Side-chain swaps in a minibinder for a DinB-like protein

A binder for this site on a DinB-like domain-containing protein from Flavobacterium faces a mixed surface. Helices and loops set hydrophobic side chains among histidines and charged groups, so burying the former risks stripping water from the latter. The structures and binding outcomes described here all come from computation, and none has been tested by experiment.

The target sequence is: MSIQIINQLESALGETVALLSSFNEEQINKIPFEGSWTAAQVGRHLYKSEADIDQLFYAPAQPAGRQPDERAEGLKQILLDYSTKMKSPDFIIPEDMEFDKARLITSLAEANDKMLKAVSGTDLTDIAPLEDGNPLQGSTKLEVVHFITYHTMRHNHQINKIKEIVQ

The starting binder, of 78 residues, is: NEPLQGFDAEAFRALMSRVIELNRRLRASRDPEERERIRREQGAVMREAYLEARRSGNTAEASLLYAYFDILADDAEQ

Each round makes one swap in the incumbent, the best binder so far.

Round 1 tests F69Q in the binder's third helix, where the phenylalanine rests against target F91 and I92. The swap is predicted to weaken binding greatly. Glutamine reaches both residues, but a polar amide is probably a poor substitute for an aromatic ring against this hydrophobic pair. Binder F12 also loses much of its contact with the target.

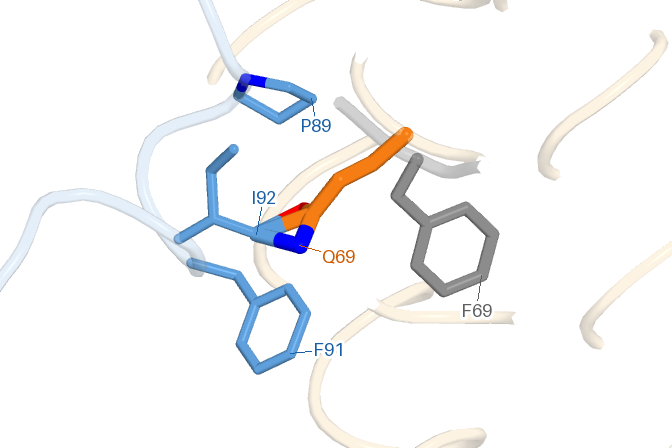
F69Q beside target P89, F91 and I92, with the old side chain gray, the new one orange and target residues blue. Throughout, dashed lines are the polar contacts of just the one model drawn; the discussion ignores those that don't recur across predictions.

In round 2, A67N replaces a third-helix alanine that lies against target F147 and H151. The change is expected to reduce affinity. Asparagine keeps these neighbors and adds hydrogen bonds to target H151 and the S49 backbone. Those bonds may not repay the cost of fitting a larger, polar group into a tight space.

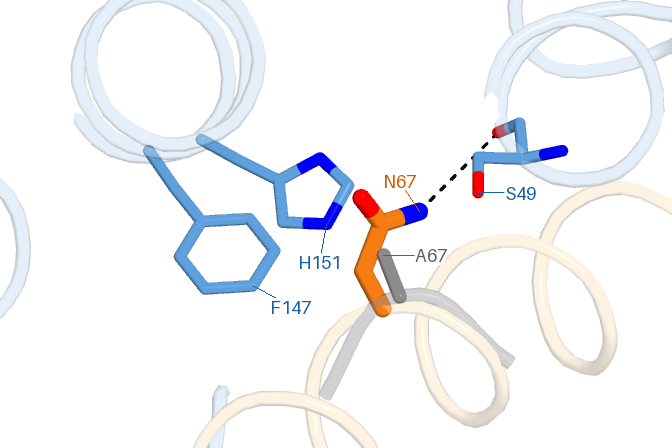
A67N with target S49, F147 and H151.

Round 3 moves next door with Y66H. The tyrosine touches target H45, K48, S49, F91 and I92, and hydrogen-bonds to the I92 backbone. Histidine is predicted to be tolerated, without displacing the incumbent. It stays against target H45, K48 and I92 and forms a hydrogen bond to H45, which may offset the lost interactions.

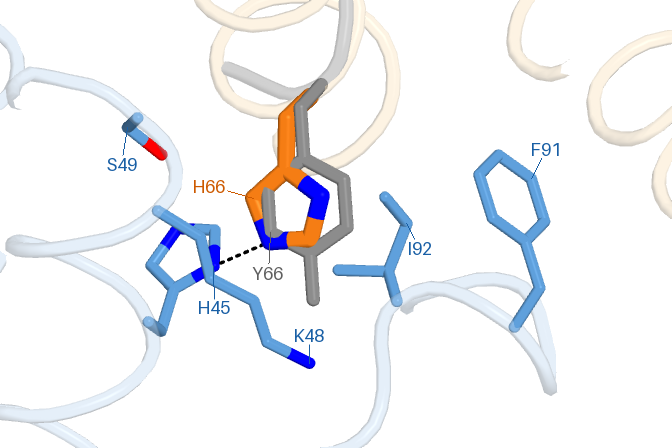
Y66H among target H45, K48, S49, F91 and I92.

Round 4 makes A53L in the second helix, at an alanine with no lasting target contact. This is predicted to strengthen binding greatly, and the variant becomes the incumbent. Leucine only grazes target E131, so direct contact does not explain the gain. Elsewhere, binder T59 gains a hydrogen bond to target D52 and binder S63 one to the backbone of target A51, while binder N58 loses its bond to the backbone of target P129. The leucine may fill space within the binder and adjust how the third helix sits.

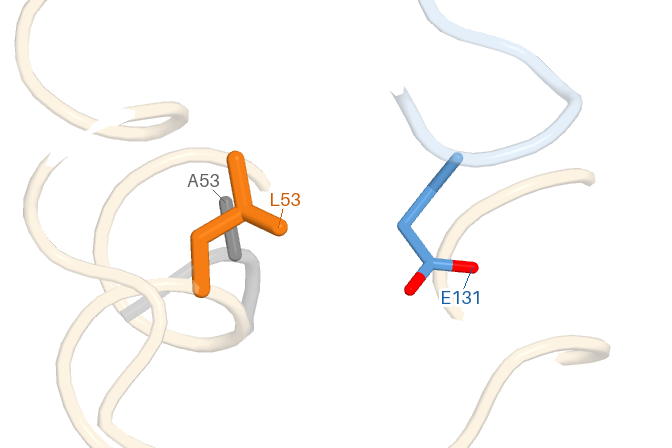
A53L and target E131.

Round 5 tries A67F, replacing an alanine that now touches target S49 as well as F147 and H151. The swap is predicted to impair binding. The ring extends to target E50 and I148, but binder T59 and S63 lose hydrogen bonds to target D52 and the K48 backbone, respectively. Together with the asparagine result, this suggests that extra bulk here disturbs the surrounding fit.

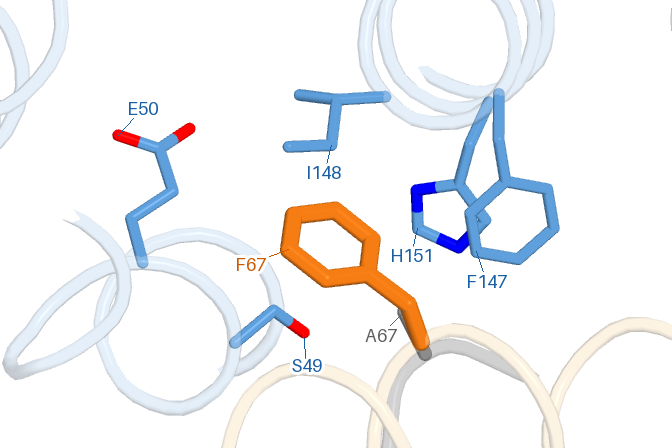
A67F with target S49, E50, F147, I148 and H151.

In round 6, N58H alters a binder loop residue that only brushes target E131. Predicted binding is essentially unchanged, and the incumbent stays. Histidine lies against that glutamate and hydrogen-bonds to it, but such a bond may be worth little more than the bonds to water it replaces.

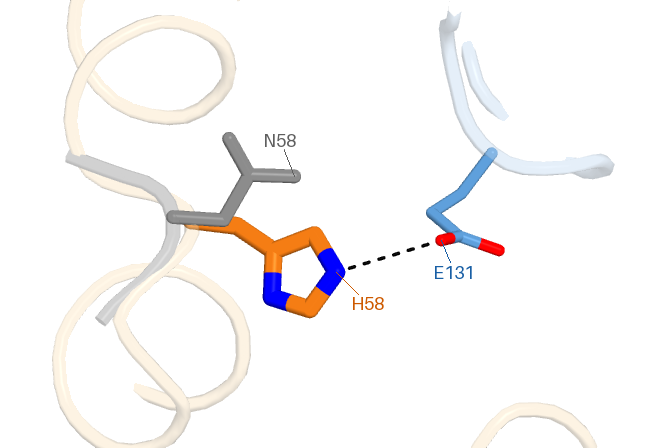
N58H beside target E131.

Round 7 brings R47K to the second helix, where arginine leans on target F91. The swap is predicted to be neutral and is not kept. Lysine touches the same ring, presumably because it offers a similar hydrocarbon stalk with the same charge.

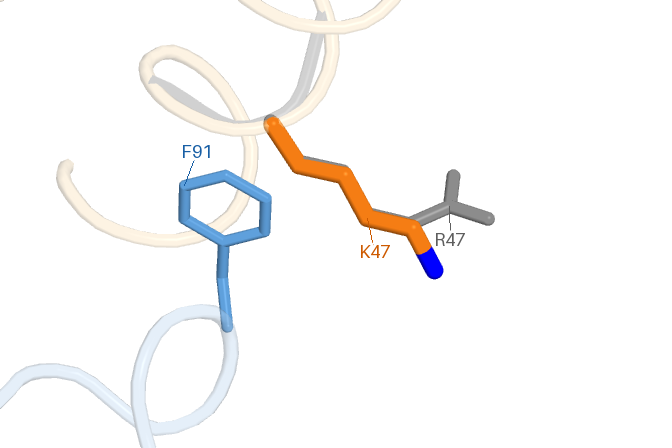
R47K next to target F91.

Round 8 tests F12N in the first helix. The phenylalanine spreads across the target loop of E131, D132, G133 and N134. Its replacement is expected to reduce affinity sharply. Asparagine makes only glancing contact with target D132. Although this loop is polar, its backbone and side-chain carbons seem to offer a surface that a broad ring covers better than a short amide.

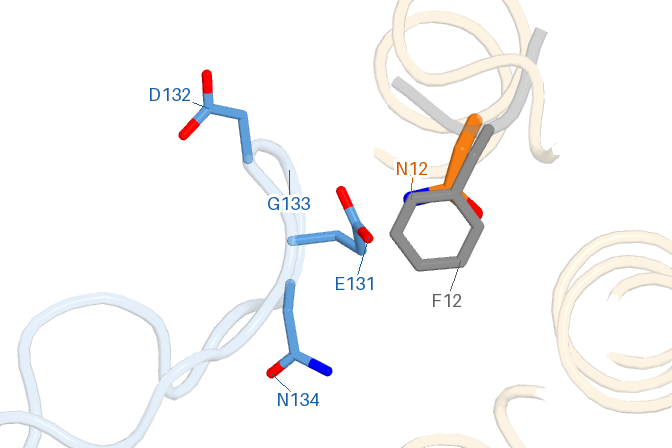
F12N at the target loop from E131 to N134.

In round 9, D70I replaces a third-helix aspartate that hydrogen-bonds to target H45, S88, H151 and H155. The change is predicted to be tolerated, though the incumbent stands. Isoleucine gives up those bonds and settles against target M86. The polar network may yield little net benefit once the cost of dehydrating a carboxylate is paid.

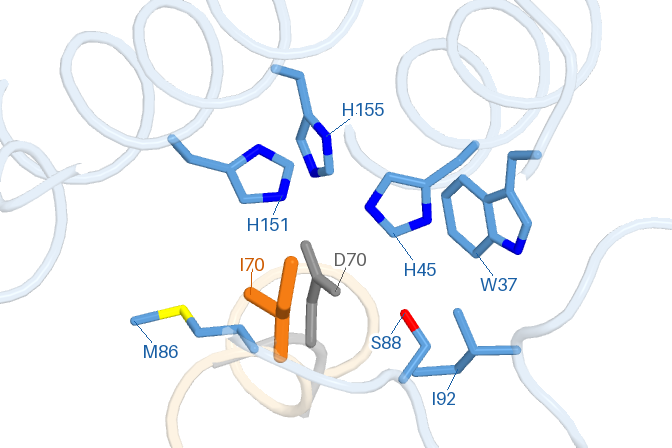
D70I with target W37, H45, M86, S88, I92, H151 and H155.

Round 10 makes M46V in the second helix, where methionine lies over target P89 and F91. Valine is predicted to weaken binding. It reaches only F91, and binder F69 loses its own contact with that target ring. A side chain branched close to the backbone may sit poorly in this helix and unsettle the packing nearby.

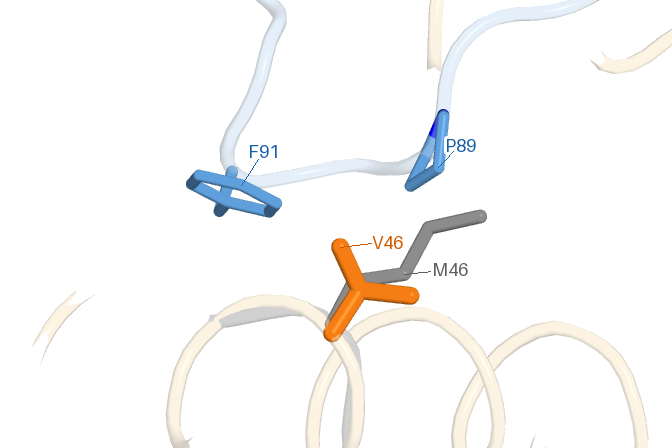
M46V beside target P89 and F91.

Round 11 tests D70T, again replacing the aspartate bonded to the target's histidines and S88. No appreciable change in affinity is expected, and aspartate is retained. Threonine only skims those partners and target M86 and I92, which supports the inference that the aspartate's bonds add little overall.

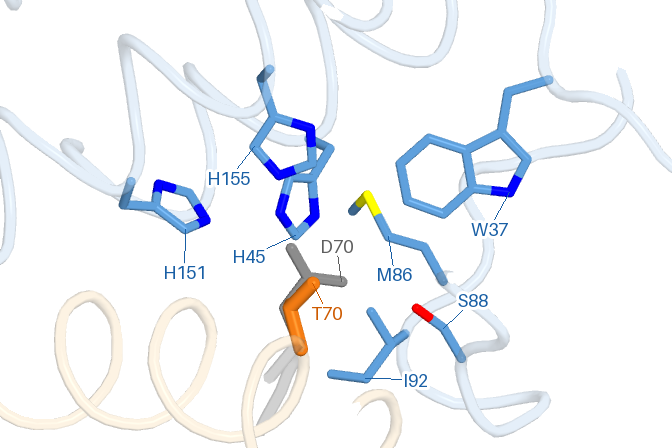
D70T among target W37, H45, M86, S88, I92, H151 and H155.

In round 12, D74I changes an aspartate one turn farther along the third helix, in faint contact with target T84, K85 and M86. The swap is predicted to improve binding and joins A53L in the incumbent. Isoleucine nestles against target I78, M86 and R154. It probably helps by covering nonpolar surface, perhaps including the arginine's stalk, that a carboxylate leaves unused.

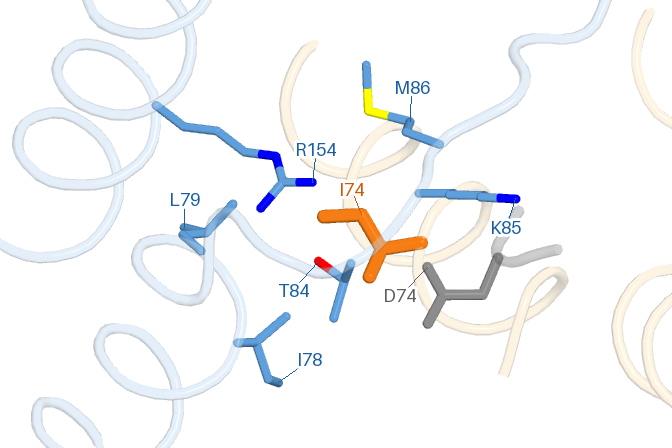
D74I with target I78, L79, T84, K85, M86 and R154.

Round 13 makes L64E in the third helix, where leucine sits among target I53, L130, L136, V144 and F147. This is predicted to be severely damaging. Glutamate finds no stable contact, and the binder shifts on the target. The likely cause is that a hydrophobic pocket offers nothing to compensate a buried charge.

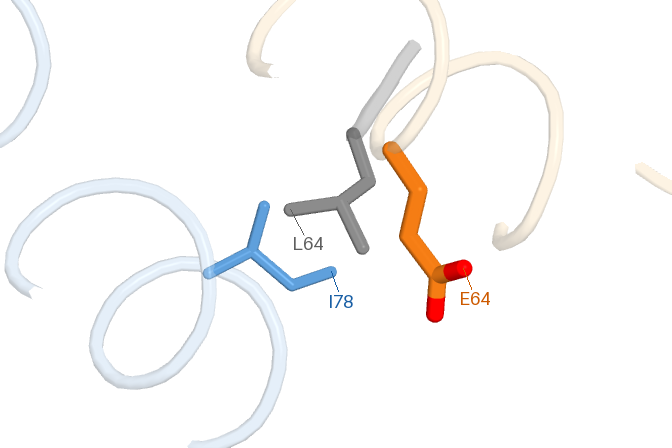
L64E with target I78, the earlier binder overlaid on the new model.

Round 14 applies M46Q to the methionine that covers target P89 and F91. Predicted binding holds level, and the incumbent remains. Like valine, glutamine keeps only the F91 contact, so losing target P89 is unlikely to explain the valine result by itself.

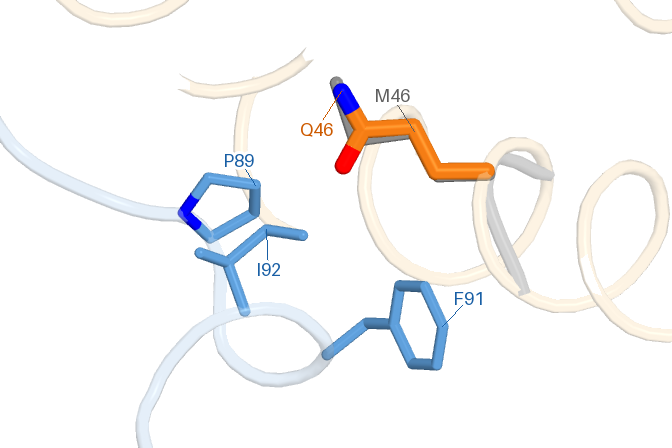
M46Q beside target P89, F91 and I92.

In round 15, M46E puts a charge in place of the same methionine, over target P89 and F91. This too is predicted to be tolerated, but is not carried forward. Glutamate scarcely reaches target P89, F91 and I92. Close packing here thus seems dispensable, and valine's branching remains a plausible liability, although valine is tested only in a binder lacking D74I.

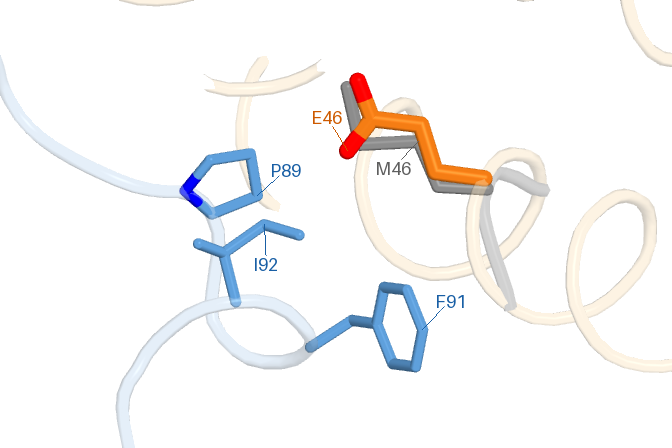
M46E with target P89, F91 and I92.

The best design of the series is A53L/D74I. It is predicted to bind far more strongly than the start, and its interface is modelled with confidence.

Its sequence is: NEPLQGFDAEAFRALMSRVIELNRRLRASRDPEERERIRREQGAVMREAYLELRRSGNTAEASLLYAYFDILAIDAEQ

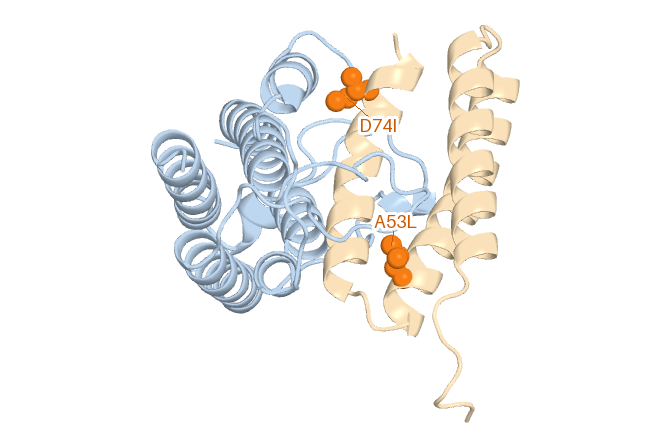
The whole final complex, with the target pale blue, the binder pale orange and the side chains changed by A53L/D74I as orange spheres.

For this target, the predictions favor a binder anchored by well-fitted nonpolar side chains: L64 in the hydrophobic pocket, F69 against target F91 and I92, and F12 across the target loop from E131 to N134. They also favor leucine at binder position 53, probably for indirect reasons, and isoleucine at 74, against target I78 and M86. Binder positions 47, 58, 66 and 70 accept the alternatives tried, and extra hydrogen bonds alone are a poor guide to predicted affinity. The changes to avoid, on these predictions, are polar or charged replacements for the anchors, side chains bulkier than alanine at binder position 67, and valine at 46.